Client: What is the target, and where is its site?

Consultant: It is a C-type lysozyme inhibitor domain-containing protein, possibly just one domain of it. The site spans several strands and nearby loops.

Client: The target sequence is MKMWTLAKMSVAAAALSFAASAASASEITIKLPDSVKVSTNSILYKCGAKDLSVTYYNAGDISLAKLELEDETVVASNVISGSGAKYAGSVYIWWTKGKTASLYNLIDNPEEDKPISCVEQ

The starting minibinder, of 83 residues, is SESELAQEAKTDKKARLELEAIYQKASNAALAETGKRYDFDFDDFLKILAKLGYKDLEELRKHAKEPEFMKAVVAEIKKLEEQ

Structure prediction before any mutation:
């Protein structure tokens, strides 16, 4: 049996060409002084049978929570509270205390007495 | 006995709100450093300030914007975590 079939596999040093995707996500950009350090922290919560991903942004005096709700994304700003960490955005209050949190929808629950209870996973 | 900060927080609404604002920043600074939301309340925060030697609001205002202040507060918050 003869020999050698040279399949010339080019040794490509394939430069991994990262082609930019044709579609990109929308973004909001807030420019801050170079001295301001930005922190991003994601926490997954279980809220009854559903998951809620919350991403916390901290940069100087800015503190935001991005709530990945089932039908929308909401950005809530940290507001004053003597207990836990409270965030307000749109019709929502997101109120964390340690590993627990409460989600209020002020349209569905204007008395603020029946939040959805959530627990960090 | 109760610190002057604690007395100011009970008797002066403006002082209470100022201290609550710093308490929120401390909670957010701890989250930013560790990725954890710590379970500590306003009374725990006042005890931390007293432990660190901030005996009244005037003294606190001198130092509250210094990086060393928040670093020390976060270190004390981390000690509150249960074993």
């Amino acid at each position: 049996m003869k020999m050698w079939t040279l399949a010339k596999m080019s040794v490509a040093a394939a430069a991994l060409s990262f082609a930019a995707s044709a579609a990109s996500a929308s973004e909001i950009t807030i420019k801050l002084p170079d001295s301001v350090k930005v922190s991003t922290n994601s926490i997954l919560y279980k809220c009854g049978a559903k998951d809620l991903s919350v991403t916390y942004y901290n940069a100087g005096d800015i503190s935001l929570a991005k709530l990945e709700l089932e039908d929308e994304t909401v950005v809530a700003s940290n507001v004053i509270s003597g207990s836990g960490a409270k965030y307000a955005g749109s019709v929502y209050i997101w109120w964390t205390k340690g590993k627990t949190a409460s989600l209020y929808n002020l349209i569905d629950n204007p008395e603020e007495d029946k939040p959805i209870s959530c627990v960090e996973q | 006995s109760e610190s002057e900060l604690a007395q100011e927080a009970k008797t002066d609404k403006k002082a209470r709100l100022e201290l609550e604002a710093i308490y929120q920043k401390a909670s957010n600074a701890a989250l930013a450093e560790t990725g954890k939301r710590y379970d500590f309340d306003f009374d725990d925060f006042l005890k931390i300030l007293a432990k660190l030697g901030y005996k009244d609001l005037e003294e606190l205002r001198k130092h509250a914007k210094e990086p060393e202040f928040m670093k020390a507060v976060v270190a004390e918050i981390k000690k509150l975590e249960e074993q």

How do they meet?

Consultant: The binder's second helix, the following loop and the start of its third helix face the target's Ile80–Gly84 loop and strand residues including Tyr56, Asn78 and Tyr87. All structures and effects here come from computer prediction, with nothing measured in a lab.

Client: Each step edits the template, the best binder so far. What does Q24K/G35F/F42M do?

Consultant: It is predicted to be severely damaging, leaving no reliable pose. In the template, binder Gln24 hydrogen-bonds to target Asn78 and the backbone of Ser81 and Gly84. Lysine may fit that network poorly, but the loop and third-helix edits could also be responsible.

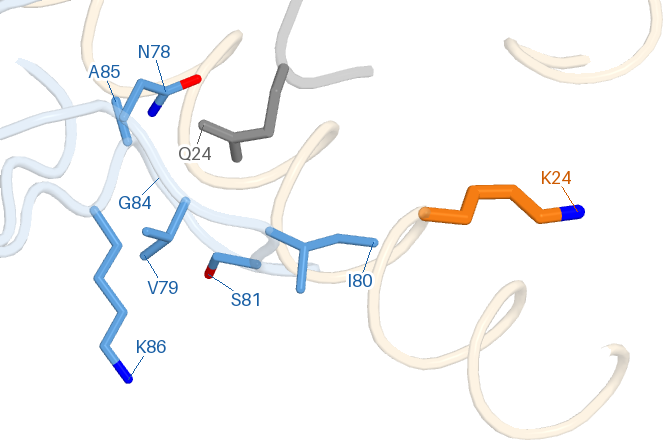
Q24K laid onto the template's pose near target Asn78, Ser81 and Gly84, with the old side chain gray, the new orange and the target blue. Throughout, dashed lines are the polar contacts of just the one model drawn; only those that persist from model to model count as bonds in the text.

Client: And L31M, in the second helix?

Consultant: The prediction is advantageous, so it enters the template. Like leucine, methionine rests against target Asn41 and Tyr56, and its flexibility may improve the fit. Elsewhere, binder Phe42 gains a backbone hydrogen bond to target Gly82, while binder Asn28 loses its bond to Tyr87.

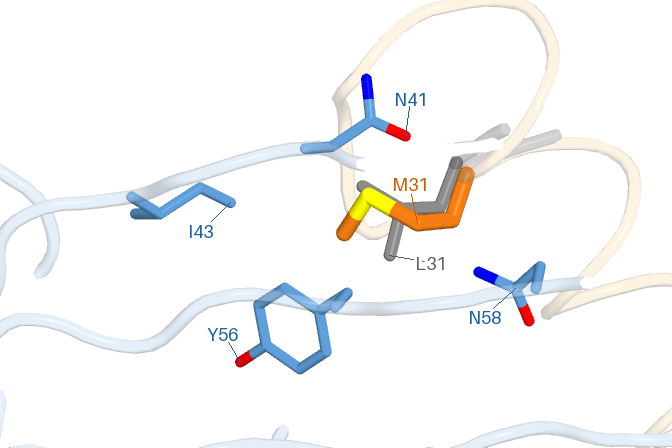
L31M beside target Asn41 and Tyr56.

Client: What about R37W, in the loop?

Consultant: That is predicted to be tolerated, and the template stays. Arginine hydrogen-bonds to target Tyr87 and Thr96. Tryptophan instead bonds to Tyr56 and lies against all three, keeping contact with Ala85 and Gly98. The exchange seems roughly even.

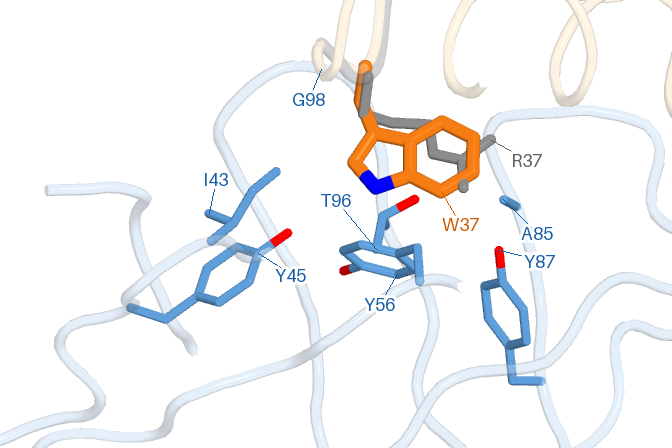
R37W among target Tyr56, Tyr87 and Thr96.

Client: How does A21Y fare?

Consultant: It comes out as tolerated, without being adopted. Alanine only grazes target Ile80, and tyrosine only grazes Ile80 and Asp61, so the ring probably adds little.

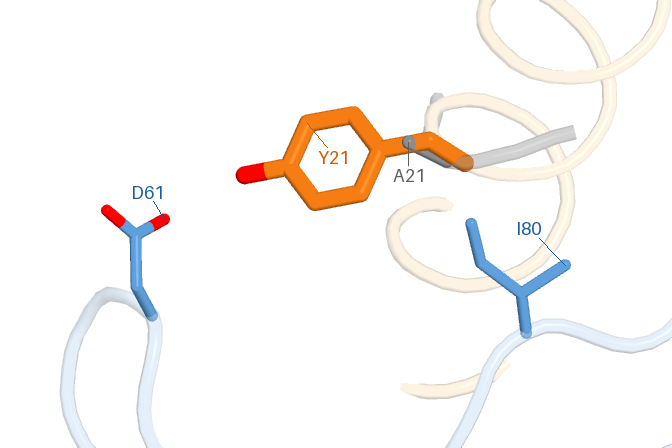
A21Y near target Asp61 and Ile80.

Client: And E20T/A21Y/R37W together?

Consultant: The combination is predicted to be tolerated, leaving the template unchanged. Binder Thr20 touches target Ile80 and Ser81, where glutamate touches Ile80 and Gly82. Trp37 again spreads across the strands, but binder Leu17 loses Ile80 and Gln24 loses its Gly84 bond, perhaps offsetting any gain.

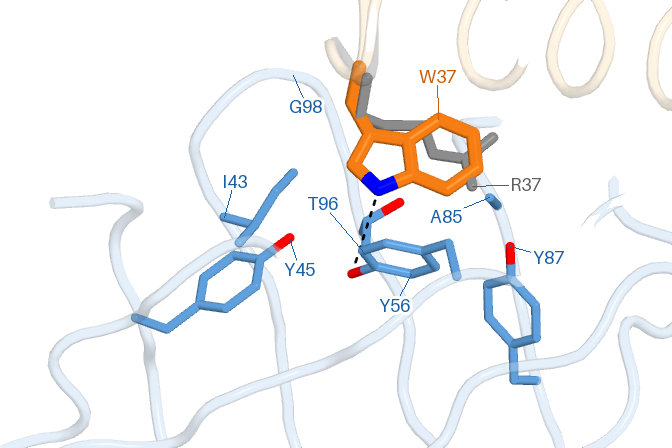
R37W with target Tyr56, Ala85 and Tyr87.

Client: What about A21Y/R37W/F42L?

Consultant: This set is predicted to be advantageous, and all three carry forward. Binder Leu42 keeps phenylalanine's packing and backbone bond with target Gly82, and binder Asp41 now reaches Ser83. Gln24 swaps its Ser81 and Gly84 backbone bonds for one to Val79. Since the other two edits are neutral singly, leucine may matter, but it is never tested alone.

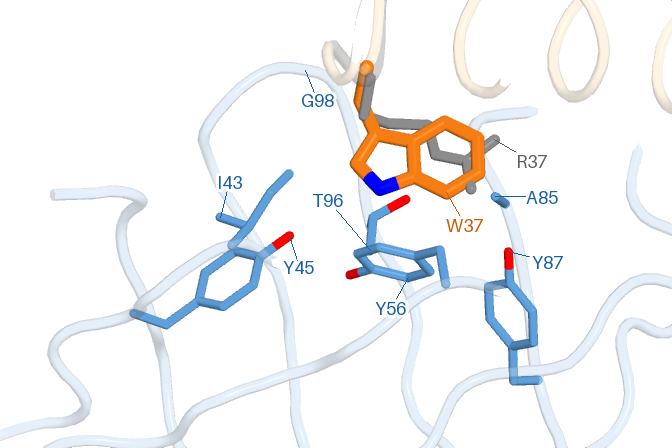
R37W near target Tyr56, Thr96 and Gly98.

Client: How about E4R/E20T/K65D?

Consultant: The predicted effect is advantageous, making this the template. Binder positions 4 and 65 have no stable target contact before or after. Thr20 keeps target Ile80 and Ser81 but gives up Gly82. Binder Gln24 regains its Ser81 bond, while Lys25 loses a salt bridge to target Asp61. These contacts don't clearly explain the gain.

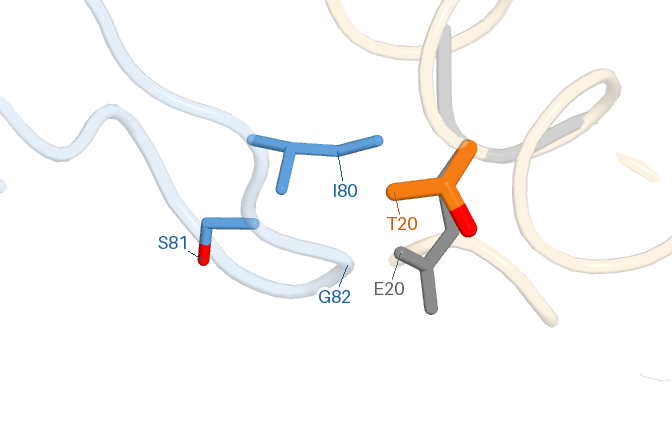
E20T beside target Ile80, Ser81 and Gly82.

Client: What happens with K10A/T20Q/W37R?

Consultant: It is predicted to be damaging and is dropped. Binder position 10 stays off the interface, and Gln20 touches target Gly82 in place of Ser81. Arg37 keeps only Ala85 and a bond to Tyr87. Losing tryptophan's broad coverage may hurt, although that swap is neutral on the earlier template.

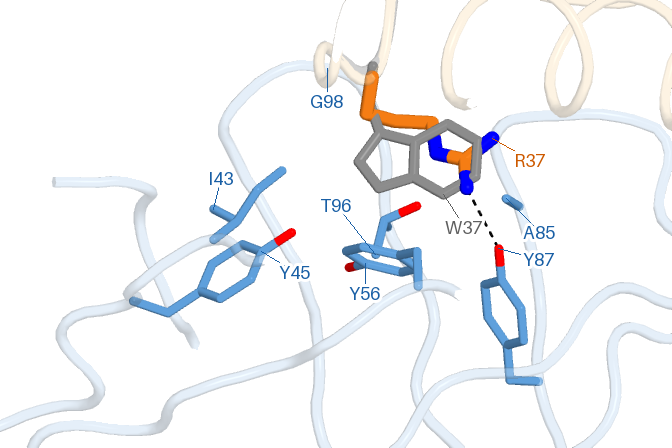
W37R among target Tyr56, Ala85 and Tyr87.

Client: And Y23M?

Consultant: This edit alone is predicted to be severely damaging. Binder Tyr23 lies against target Gly82 and Ser83 and hydrogen-bonds to the Gly84 backbone, whereas methionine merely brushes the loop. Binder Leu42 also loses its Gly82 bond. Glycines leave backbone exposed, which likely suits a flat ring with a hydroxyl.

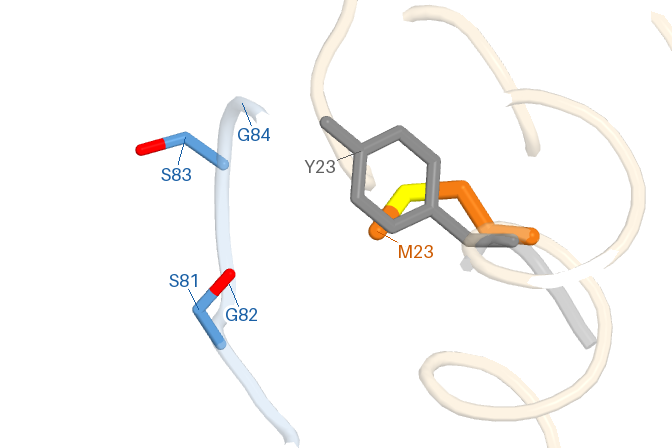
Y23M beside target Gly82, Ser83 and Gly84.

Client: What does L17T do?

Consultant: The prediction is that it is tolerated, though the template keeps leucine. The shorter threonine hardly reaches target Ile80, suggesting that this second-helix hydrophobic contact contributes little.

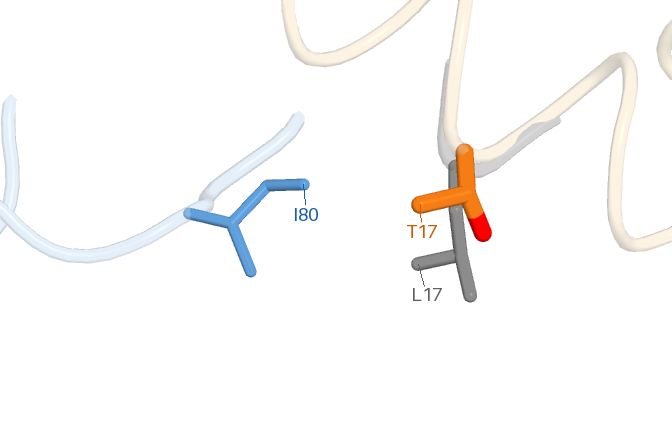
L17T near target Ile80.

Client: And L42V?

Consultant: Valine is predicted to be tolerated, with no change of template. It preserves both the packing and the hydrogen bond with target Gly82. That bond joins two backbones, so a smaller side chain can plausibly serve.

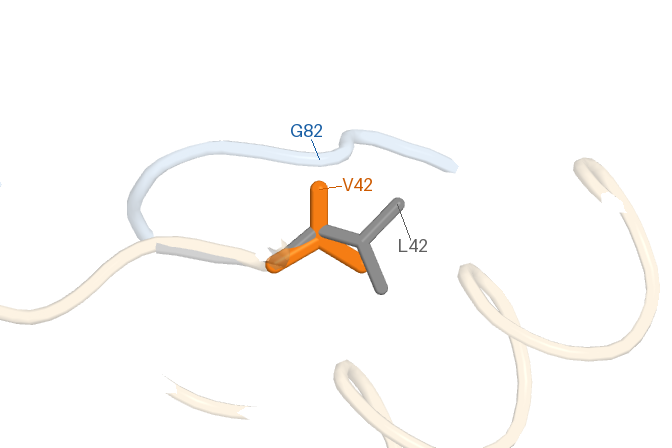
L42V beside target Gly82.

Client: What about Y21H/Q24Y/D39T?

Consultant: Together they are predicted to be severely damaging, and no dependable pose emerges. In the template, binder Tyr21 is peripheral, Asp39 touches target Gly98, and Gln24 bonds to Asn78, Val79 and Ser81. A bulky ring at 24 could disrupt that network, though no edit is isolated.

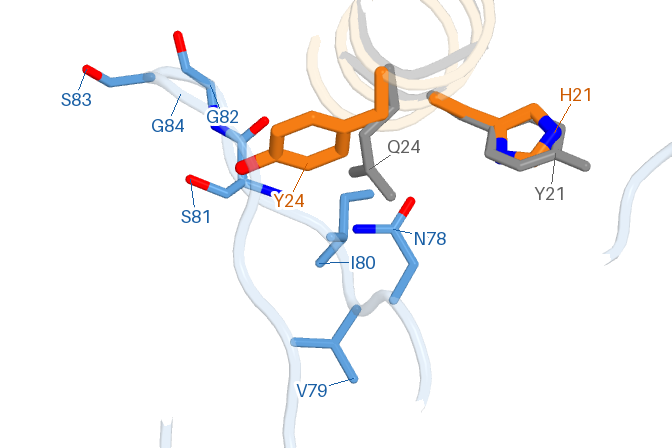
Q24Y and Y21H laid onto the template's pose near target Asn78, Val79 and Ser81.

Client: How does L17Y/T20S/L42M fare?

Consultant: The predicted outcome is damaging, so the template stands. Binder Tyr17 still meets target Ile80, but Ser20, lacking threonine's methyl, loses Ser81, and Met42 loses the Gly82 backbone bond. Binder Asp39 and Asp41 also lose their contacts. Several small losses may add up.

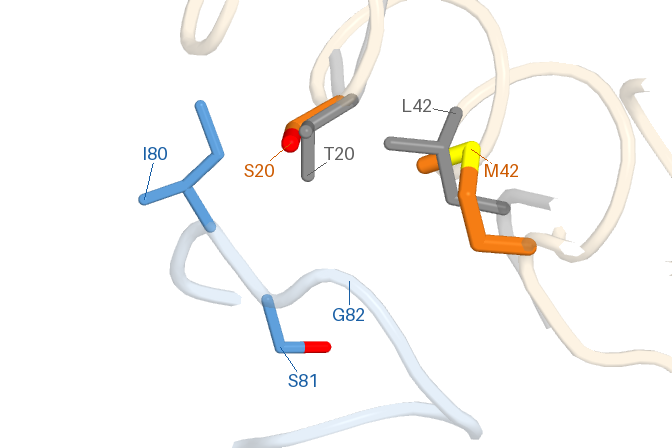
T20S and L42M beside target Ile80, Ser81 and Gly82.

Client: And Y23F/W37R/L42F?

Consultant: That is predicted to be severely damaging. Without the hydroxyl, binder Phe23 loses the bond to target Gly84 and touches only Ser83. Arg37 bonds to Tyr87 and Thr96 but gives up Tyr56, and Phe42 loses the Gly82 bond. This fits a role for the hydroxyl without proving it.

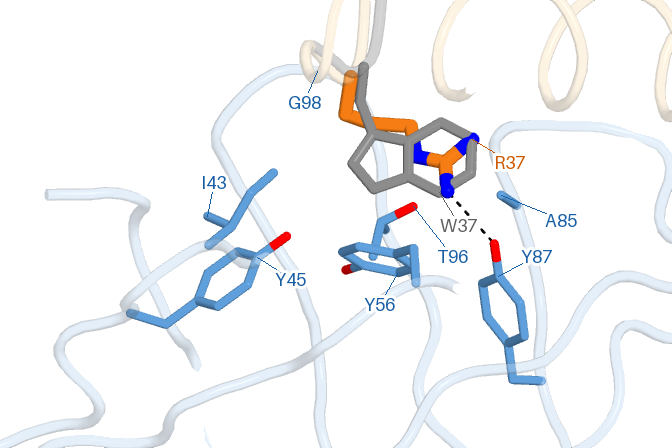
W37R near target Tyr56, Tyr87 and Thr96.

Client: What about N28Q, in the second helix?

Consultant: It is predicted to be damaging, so asparagine stays. Binder Asn28 bonds to both target Ser63 and Asn78, while glutamine keeps only Asn78. The extra methylene probably puts the amide out of position to bridge them.

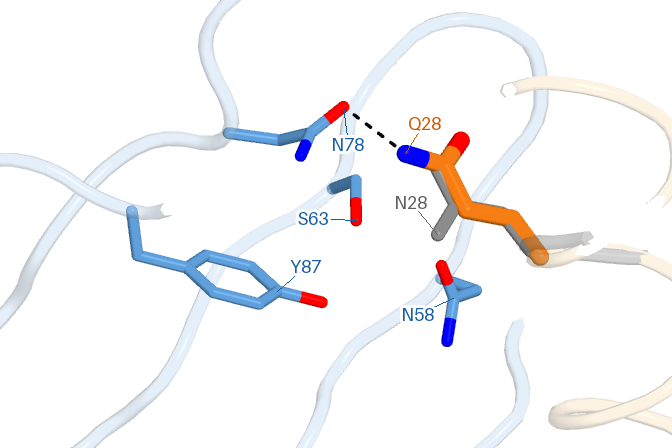
N28Q near target Ser63 and Asn78.

Client: And L17Y/M31E/L42I?

Consultant: Severely damaging is the prediction, and the pose shifts. Binder Tyr17 and Ile42 keep their predecessors' contacts, but Glu31 loses target Asn41 and Tyr56. Binder Tyr23 and Asn28 also lose their hydrogen bonds. A charge where methionine meets an aromatic ring is the likeliest cause, though it is not tested alone.

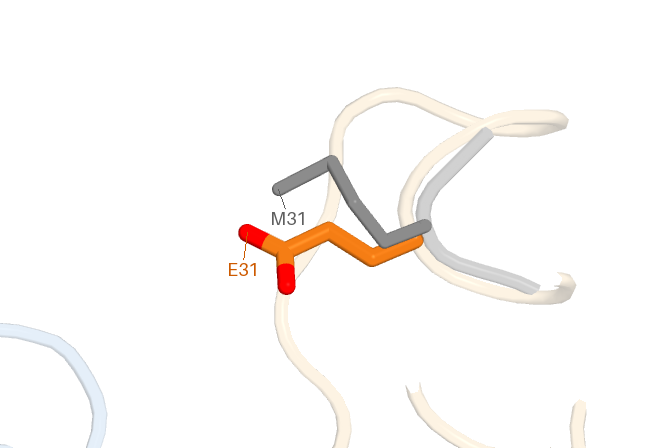
M31E with the old binder laid onto the new pose, and no target residue close enough to draw.

Client: Which design is best overall?

Consultant: The template carrying E4R/E20T/A21Y/L31M/R37W/F42L/K65D, predicted to be far better than the start, with a confidently modelled interface.

Its sequence is SESRLAQEAKTDKKARLELTYIYQKASNAAMAETGKWYDFDLDDFLKILAKLGYKDLEELRKHADEPEFMKAVVAEIKKLEEQ

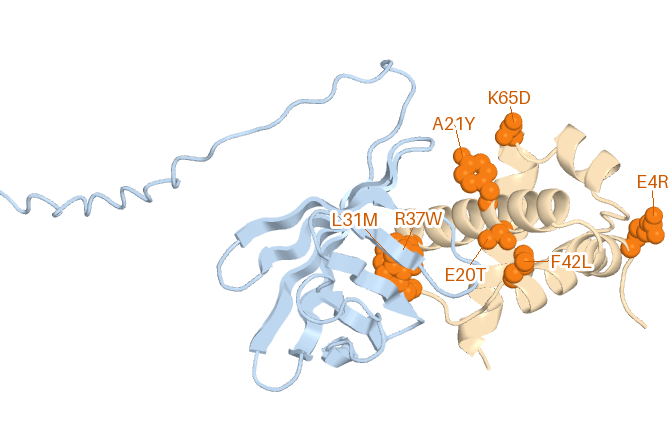
The final complex, with the target pale blue, the binder pale orange and side chains that differ from the start as orange spheres.

Client: So what does this target want from a binder?

Consultant: The predictions favor tyrosine at binder position 23 against the target's Gly82–Gly84 backbone, asparagine at 28 bridging Ser63 and Asn78, and methionine at 31 on Asn41 and Tyr56. They also favor keeping glutamine at 24, though its replacements appear only alongside other edits.

Leucine or valine suits position 42, with its backbone bonded to target Gly82. Tryptophan at 37 and threonine at 20 belong to advantageous combinations, without proven individual benefit, while 17 and 21 look more permissive. The predictions argue against losing the tyrosine at 23, lengthening 28 and, less certainly, putting a negative charge at 31 or lysine or tyrosine at 24.